# Mutating a minibinder against a ToxN/AbiQ family toxin

The target is a type III toxin-antitoxin system ToxN/AbiQ family toxin from Eubacteriales.

Target sequence: MLPKGYAYRIAFCVFRGFNMDIFELYVVNMKYVRNLKNIEKKRTGRTNTILSVSSQTHKEGRPFVGIIHMVSGMKYCIPFSSIEKKSKYLSMAENITFRKIKNDEGDVIGILNINNMIPVREEYISKFIIDELPTDSKEQADYKRKCKQELEWCNNNASEILRLATELHSIICENRSFKKRNICPNYKELEKECSKQKKISKRNIKKQLIRKTKP

Starting binder sequence: MREMYNEVAGLYQNLRVAMKYGDWERAERIAEMLIRAASRLIREVSRLIREAGPRQRELRARYIILRAALRAIREEARQDLAEARRQIRRERS

In silico complex, binder last:
Amino acid sequence: MLPKGYAYRIAFCVFRGFNMDIFELYVVNMKYVRNLKNIEKKRTGRTNTILSVSSQTHKEGRPFVGIIHMVSGMKYCIPFSSIEKKSKYLSMAENITFRKIKNDEGDVIGILNINNMIPVREEYISKFIIDELPTDSKEQADYKRKCKQELEWCNNNASEILRLATELHSIICENRSFKKRNICPNYKELEKECSKQKKISKRNIKKQLIRKTKP
Amino acid sequence: MREMYNEVAGLYQNLRVAMKYGDWERAERIAEMLIRAASRLIREVSRLIREAGPRQRELRARYIILRAALRAIREEARQDLAEARRQIRRERS
């Protein structure tokens, strides 16, 4: 009988040996995120538990790493923040709510905001364009390279990220004692919003019918 | 293969958490889900092993190791399932 967790660690190492990434980067729909912010504003009077998806600096928007499968059947994505916006975190000890993302030289290049994770569905996300395009400026190319380093770090640390996200979800959803609860959204309430069936617009329904009736 | 692996990995961590906190009914559901997800991935890896050509010995060996690890994960989940069910019965008595 192998020790508990040993087989999982072997499977992870073997899977990573195929050069297959566990995680990818996504951008989350702005209207959906605003709906989540509204839910949190009703609950707490604030929206500090949900990060914005828009960026004044980067047209690509805020990257999220995913996909994390939760016991509720919901899928989650976790947002990054720049160290410029979160500079206080450089001197803070890590806890379950965040990780400092480091490059190969050990420099912190970003913050993974585990507490700000949100549930998603396929229609609420799109792929973050991480590959450099010929039309990219030097600033855009540099940003994409940083995002690529962040994604590589996440894939190398995927088991830890999954453990932290899963445990934080349990702490909040099962109302366990946690002194940083005030920076976490109510994941169950967000999941209710995520699960709502959106009405297909009349235009979208018409397009679907036309496609189905064409030979 | 990535999506199937991500499902197994996520369910594994969820099971560890449920067992840690003694959420036995939740652990029972997760263990059942993990057994099914691991079985699906084991079947896919078995297919890849059969499809590996004679000149792909290293690739085939990696798949064989992955399958063995997945079978052990599934056995761990079966043990957790049995434990969760035993705890549920004890609590109902």
């Amino acid at each position: 009988m192998l020790p508990k967790g040993y087989a999982y660690r072997i499977a992870f190492c073997v899977f990573r040996g195929f050069n297959m990434d566990i995680f990818e980067l996504y951008v989350v729909n702005m209207k959906y995120v605003r709906n989540l912010k509204n839910i949190e504003k009703k609950r707490t009077g604030r929206t500090n538990t949900i990060l914005s998806v828009s960026s004044q600096t980067h047209k690509e928007g805020r990257p999220f790493v995913g996909i994390i499968h939760m016991v509720s059947g919901m899928k989650y994505c976790i947002p990054f923040s720049s160290i410029e916006k979160k500079s206080k975190y450089l001197s803070m000890a890590e806890n379950i709510t965040f990780r400092k993302i480091k490059n190969d030289e050990g420099d912190v290049i970003g913050i993974l905001n585990i507490n700000n994770m949100i549930p998603v569905r396929e229609e609420y996300i799109s792929k973050f364009i991480i590959d450099e395009l010929p039309t990219d400026s030097k600033e855009q190319a540099d940003y994409k390279r940083k995002c690529k380093q962040e994604l590589e770090w996440c894939n190398n640390n995927a088991s830890e990220i999954l453990r932290l996200a899963t445990e934080l979800h349990s702490i909040i959803c099962e109302n366990r004692s946690f002194k940083k609860r005030n920076i976490c959204p109510n994941y169950k309430e967000l999941e209710k919003e995520c699960s709502k069936q959106k009405k297909i617009s009349k235009r979208n329904i018409k397009k679907q019918l036309i496609r189905k009736t064409k030979p | 293969m990535r999506e199937m692996y991500n499902e197994v990995a996520g369910l594994y961590q969820n099971l560890r958490v449920a067992m840690k906190y003694g959420d036995w009914e939740r652990a029972e559901r997760i263990a059942e889900m993990l057994i099914r997800a691991a079985s699906r991935l084991i079947r896919e890896v078995s297919r890849l092993i059969r499809e590996a050509g004679p000149r792909q010995r290293e690739l085939r060996a990696r798949y064989i190791i992955l399958r063995a690890a997945l079978r052990a994960i599934r056995e761990e989940a079966r043990q957790d399932l049995a434990e969760a069910r035993r705890q549920i019965r004890r609590e109902r008595s």

All structures and binding effects here are computed predictions, not experimental measurements.

## Round 1: V17S

Is V17S likely to hurt the interaction with the target?

Prediction: Yes, badly. In the starting design, our first baseline, Val17 on the binder's first helix rests against target Thr166 and Glu167. Serine is smaller and polar, so it probably cannot replace that nonpolar contact, and no reliable bound arrangement emerges. Valine stays.

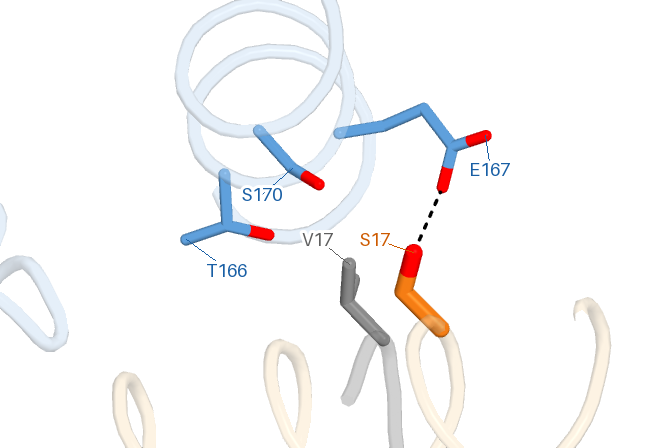
V17S beside target Thr166, Glu167 and Ser170, with the old side chain gray, the new one orange and target residues blue. Dashes in these pictures mark polar contacts in a single prediction; a bond that most other predictions lack is treated as absent in the text.

## Round 2: A9M

What verdict would you give A9M?

Prediction: Neutral; modelled binding is about flat. Ala9, on the binder's first helix, touches target Tyr8. The longer methionine also reaches target Phe12, and binder Gln13 gains a hydrogen bond to target Tyr8. The added contacts bring no clear advantage, so the baseline keeps alanine.

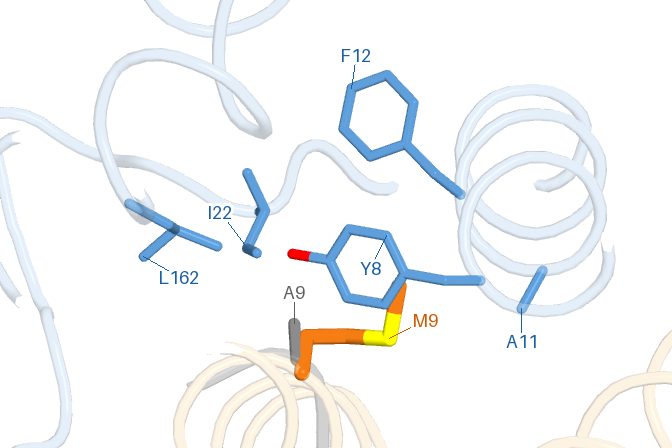
A9M among target Tyr8, Ala11, Phe12, Ile22 and Leu162.

## Round 3: V17L

Gain, loss or no change from V17L?

Prediction: A large loss. Leucine preserves the hydrophobic character of binder Val17, yet the complex becomes uncertain. Taken with serine, this suggests that the space against target Thr166 and Glu167 selects for valine's size and shape. The baseline stands.

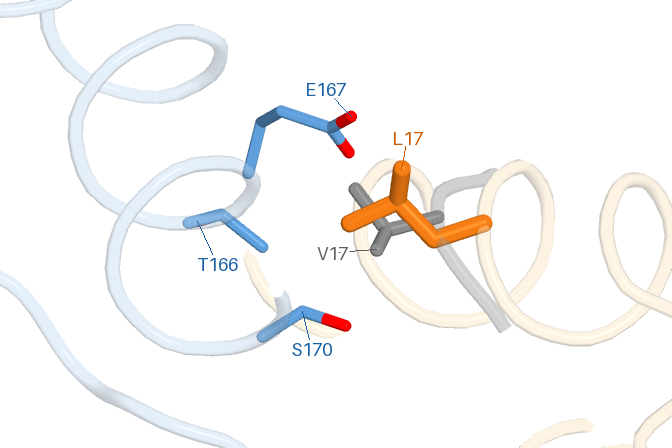
V17L beside target Thr166, Glu167 and Ser170.

## Round 4: D23P

Would swapping the baseline for the D23P variant improve our design?

Prediction: No, it is a major setback. Asp23, in the loop between the binder's first two helices, forms a salt bridge with target Arg176, though it also lies near the like-charged target Glu174. With proline, the binder cannot be placed reliably. The lost charge or a constrained turn could be responsible, and aspartate stays.

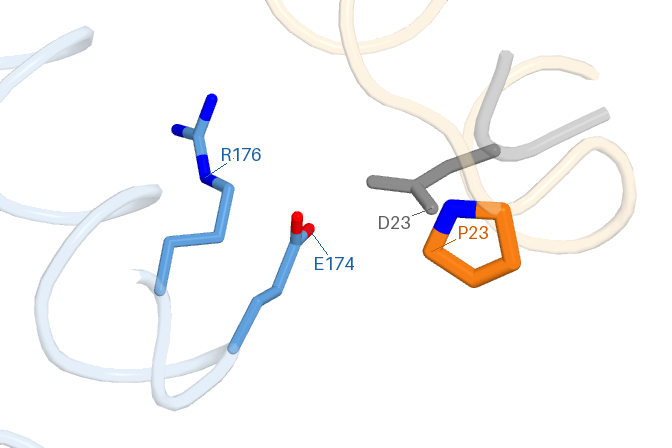
D23P near target Glu174 and Arg176.

## Round 5: E7N

Where does the E7N variant land relative to the baseline?

Prediction: On par. Glu7, on the binder's first helix, has no consistent target partner, and asparagine only grazes target His69. The negative charge appears dispensable here, but the mutation is not carried forward.

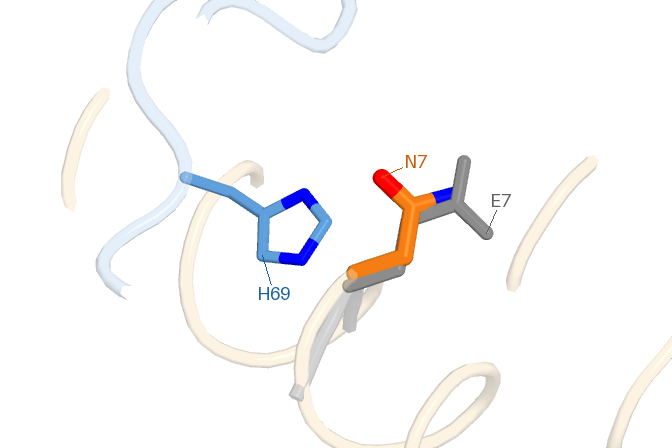
E7N near target His69.

## Round 6: R2E

Is the effect of R2E on predicted affinity enhancing, neutral or detrimental?

Prediction: Strongly detrimental. Arg2, at the start of the binder's first helix, lies against target Phe15, hydrogen-bonds to the backbone of target Asp21 and forms a salt bridge with target Glu24. Glutamate yields no dependable complex, plausibly because this acidic patch repels it. Arginine stays.

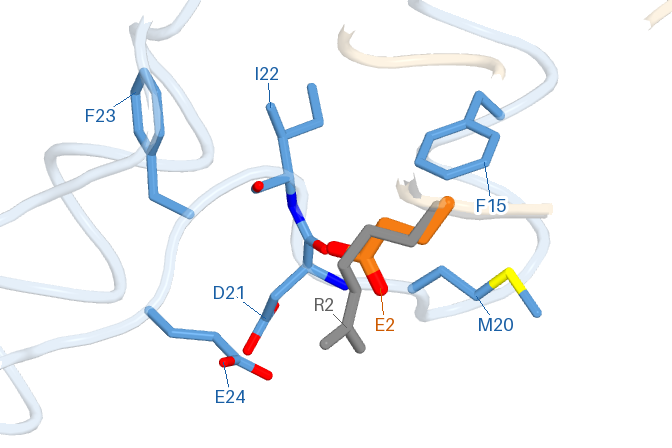
R2E overlaid on the baseline's pose, with target Phe15 and Met20 through Glu24.

## Round 7: E7H

Should we expect E7H to harm the interaction?

Prediction: Yes, severely. With histidine, the binder has no convincing placement on the target. Binder Glu7 has no steady contact to lose and asparagine is tolerated, so the contacts do not explain this result. The baseline is unchanged.

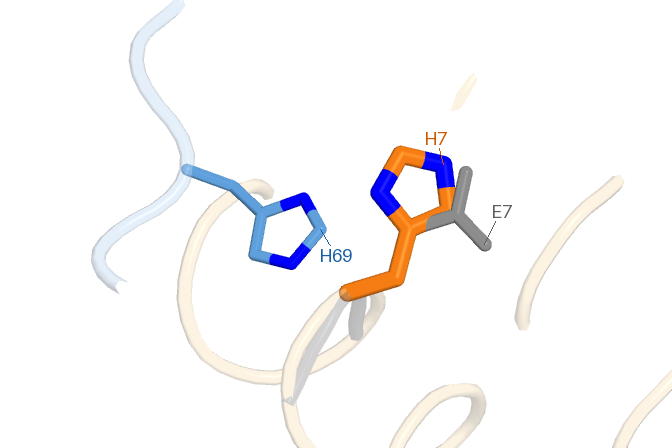
E7H overlaid on the baseline's pose, near target His69.

## Round 8: A72G

What is your verdict on A72G?

Prediction: Favourable; computed binding goes up. Ala72, on the binder's third helix, lightly brushes target Leu2 and Ala7, while glycine brushes only Ala7. Removing the methyl group might let the helix settle more comfortably, although the contacts offer no clear reason. A72G joins the baseline.

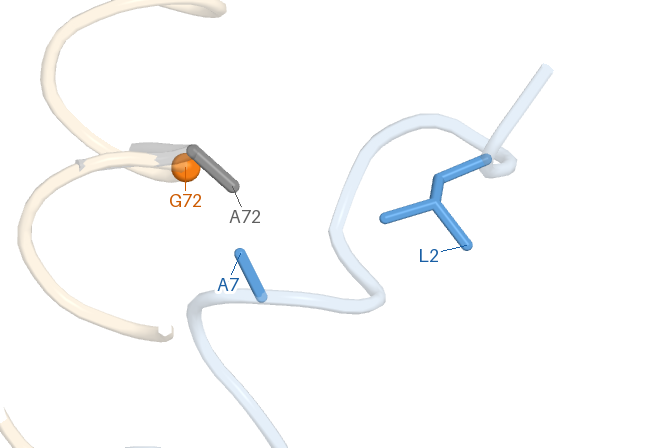
A72G near target Leu2 and Ala7.

## Round 9: E7H

With A72G in place, does E7H bring gain, loss or no change?

Prediction: A large loss again. Binder Glu7 now skims target His69, and histidine once more leaves the complex uncertain. An imidazole ring may fit poorly beside the target's own, but that is conjecture. Glutamate stays.

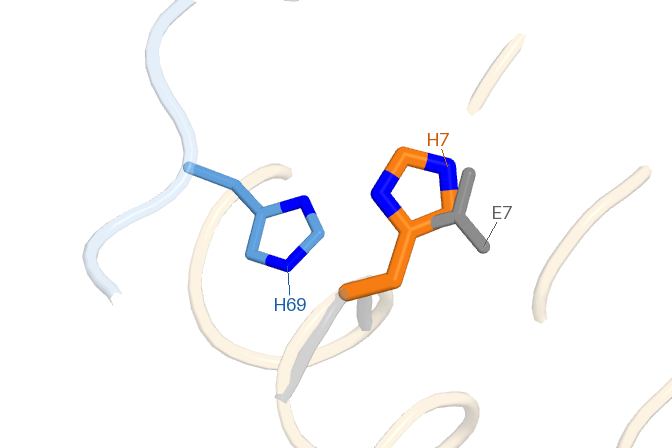
E7H overlaid on the pose of the A72G baseline, near target His69.

## Round 10: I30V

Would we do better by trading the baseline for the I30V variant?

Prediction: Yes, it is an improvement. Ile30, on the binder's second helix, meets target Val71, and valine keeps that contact. Both are branched and hydrophobic, so the smaller residue may simply fit better, though the unchanged partner leaves the cause open. The baseline becomes A72G+I30V.

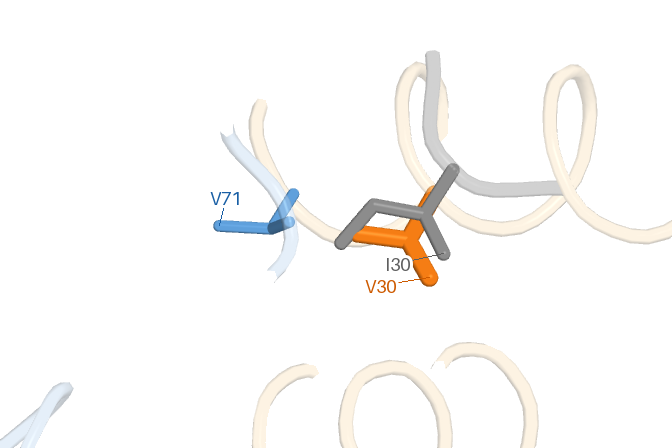
I30V beside target Val71.

## Round 11: Y63N

Where does Y63N stand against the baseline?

Prediction: Below it. Tyr63, on the binder's third helix, leans on target Phe18, which asparagine scarcely reaches. A short polar amide probably covers that ring less well than an aromatic side chain. Binder Met1 and Arg26 also lose contact with target Phe15 and Val71, respectively. Tyrosine stays.

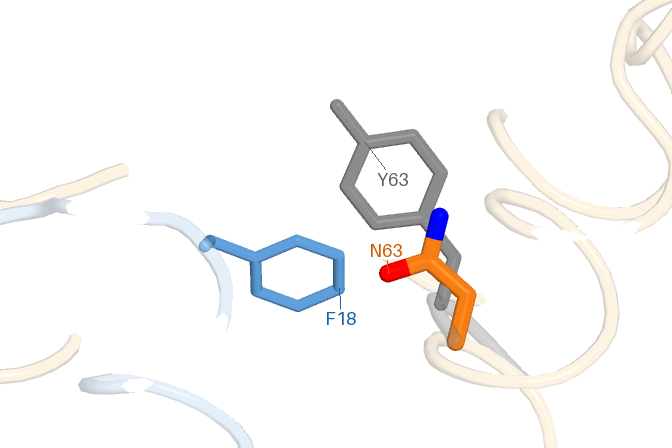
Y63N beside target Phe18.

## Round 12: Y12I

How would you classify Y12I for predicted affinity: enhancing, neutral or detrimental?

Prediction: Highly detrimental. Tyr12, on the binder's first helix, sits against target Tyr8 and hydrogen-bonds to the backbone of target Gly5. Isoleucine touches target Tyr8 and Phe12 but has no hydroxyl for that bond. Other contacts rearrange too, with binder Met1 and Arg2 leaving target Phe15, so tyrosine may help position the whole helix. It is retained.

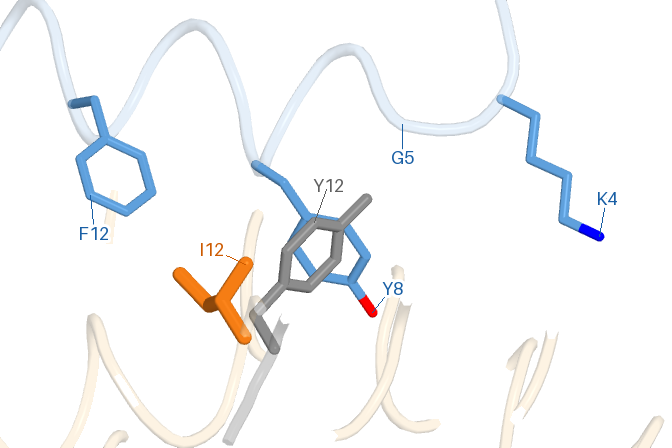
Y12I among target Lys4, Gly5, Tyr8 and Phe12.

## Round 13: Y5Q

Is Y5Q likely to hurt the interaction?

Prediction: Yes, greatly. Tyr5, on the binder's first helix, nestles among target Ala11, Phe15 and Ile22 and hydrogen-bonds to the backbone of target Phe12. Glutamine contacts only target Phe15 and Met20, and the bond disappears. Contacts gained elsewhere apparently cannot make up for removing a ring from this hydrophobic pocket. The baseline holds.

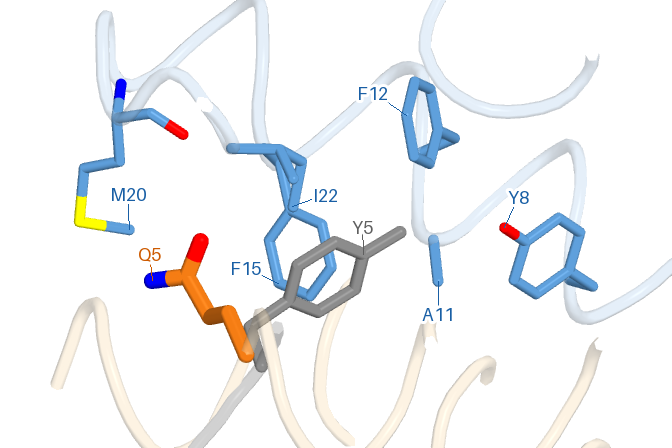
Y5Q among target Ala11, Phe12, Phe15, Met20 and Ile22.

## Round 14: N14H

What verdict does N14H deserve?

Prediction: Unfavourable; expected binding goes down. Asn14, on the binder's first helix, hydrogen-bonds to the target backbone at His69 and Val71 and touches target Met70, Val71 and Thr166. Histidine preserves all of this. Losses appear elsewhere, including the salt bridge from binder Glu3 to target Lys75, so the bulkier ring may nudge the surrounding interface. Asparagine stays.

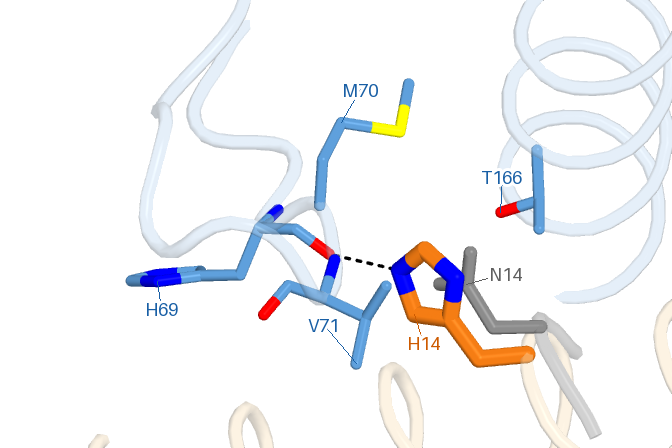
N14H among target His69, Met70, Val71 and Thr166.

## Round 15: R26H

Gain, loss or no change from R26H?

Prediction: A large loss. Arg26, on the binder's second helix, runs along target Val71 and Ser170, hydrogen-bonds to target His169 and forms a salt bridge with target Glu174. Histidine retains only the Val71 contact, presumably because it is shorter and mostly uncharged. The baseline keeps arginine.

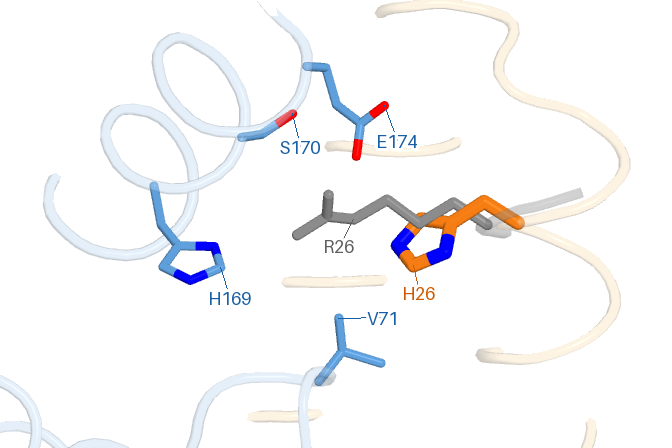
R26H near target Val71, His169, Ser170 and Glu174.

## Round 16: L66F

Would replacing the baseline with the L66F variant improve our design?

Prediction: Yes, it is a step up. Leu66, on the binder's third helix, contacts target Ala11, whereas phenylalanine spans target Ala11, Val14, Phe15 and Phe18. The broad ring probably covers this hydrophobic helix face more fully. Elsewhere, binder Asn6 gains a hydrogen bond to the backbone of target Ile67, while binder Glu3 loses its salt bridge. L66F is carried forward.

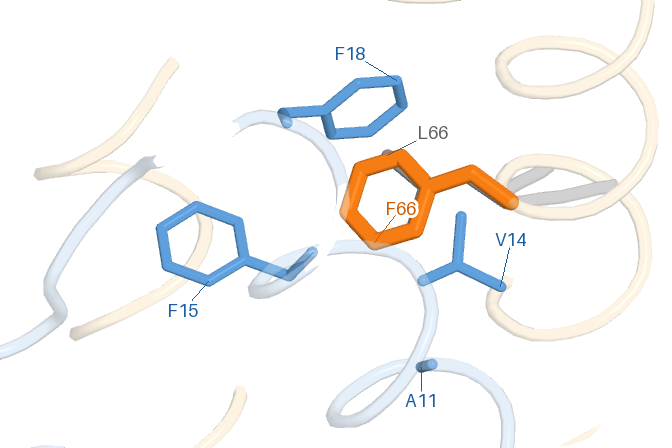
L66F among target Ala11, Val14, Phe15 and Phe18.

## What this target wants from a binder

The best design overall is A72G+I30V+L66F. It is predicted to be far better than the start, and its interface is modelled with confidence.

Final binder sequence: MREMYNEVAGLYQNLRVAMKYGDWERAERVAEMLIRAASRLIREVSRLIREAGPRQRELRARYIIFRAALRGIREEARQDLAEARRQIRRERS

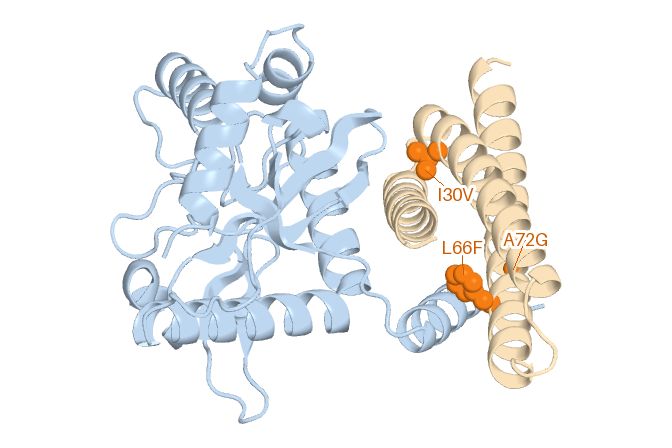
The final complex, with the target pale blue, the binder pale orange and the mutated positions as orange spheres.

The predictions favour aromatic side chains against the hydrophobic stretch from target Tyr8 to Phe18. Binder Tyr5 and Tyr12 combine ring packing with hydrogen bonds to the target backbone, while binder Tyr63 and Phe66 add nonpolar cover. They also favour long, positive side chains at binder positions 2 and 26, facing target Glu24 and Glu174.

Elsewhere on the binder, compact residues are preferred: Asn14 for hydrogen bonds to the target backbone, Val17 and Val30 for hydrophobic contact, Asp23 in the loop and Gly72 on the third helix. Methionine at position 9 and asparagine at 7 are tolerated without clear benefit.

The predictions argue against removing the binder's interface tyrosines, reversing the charge at position 2, placing serine or leucine at 17, putting proline at 23, or introducing histidine at 7, 14 or 26.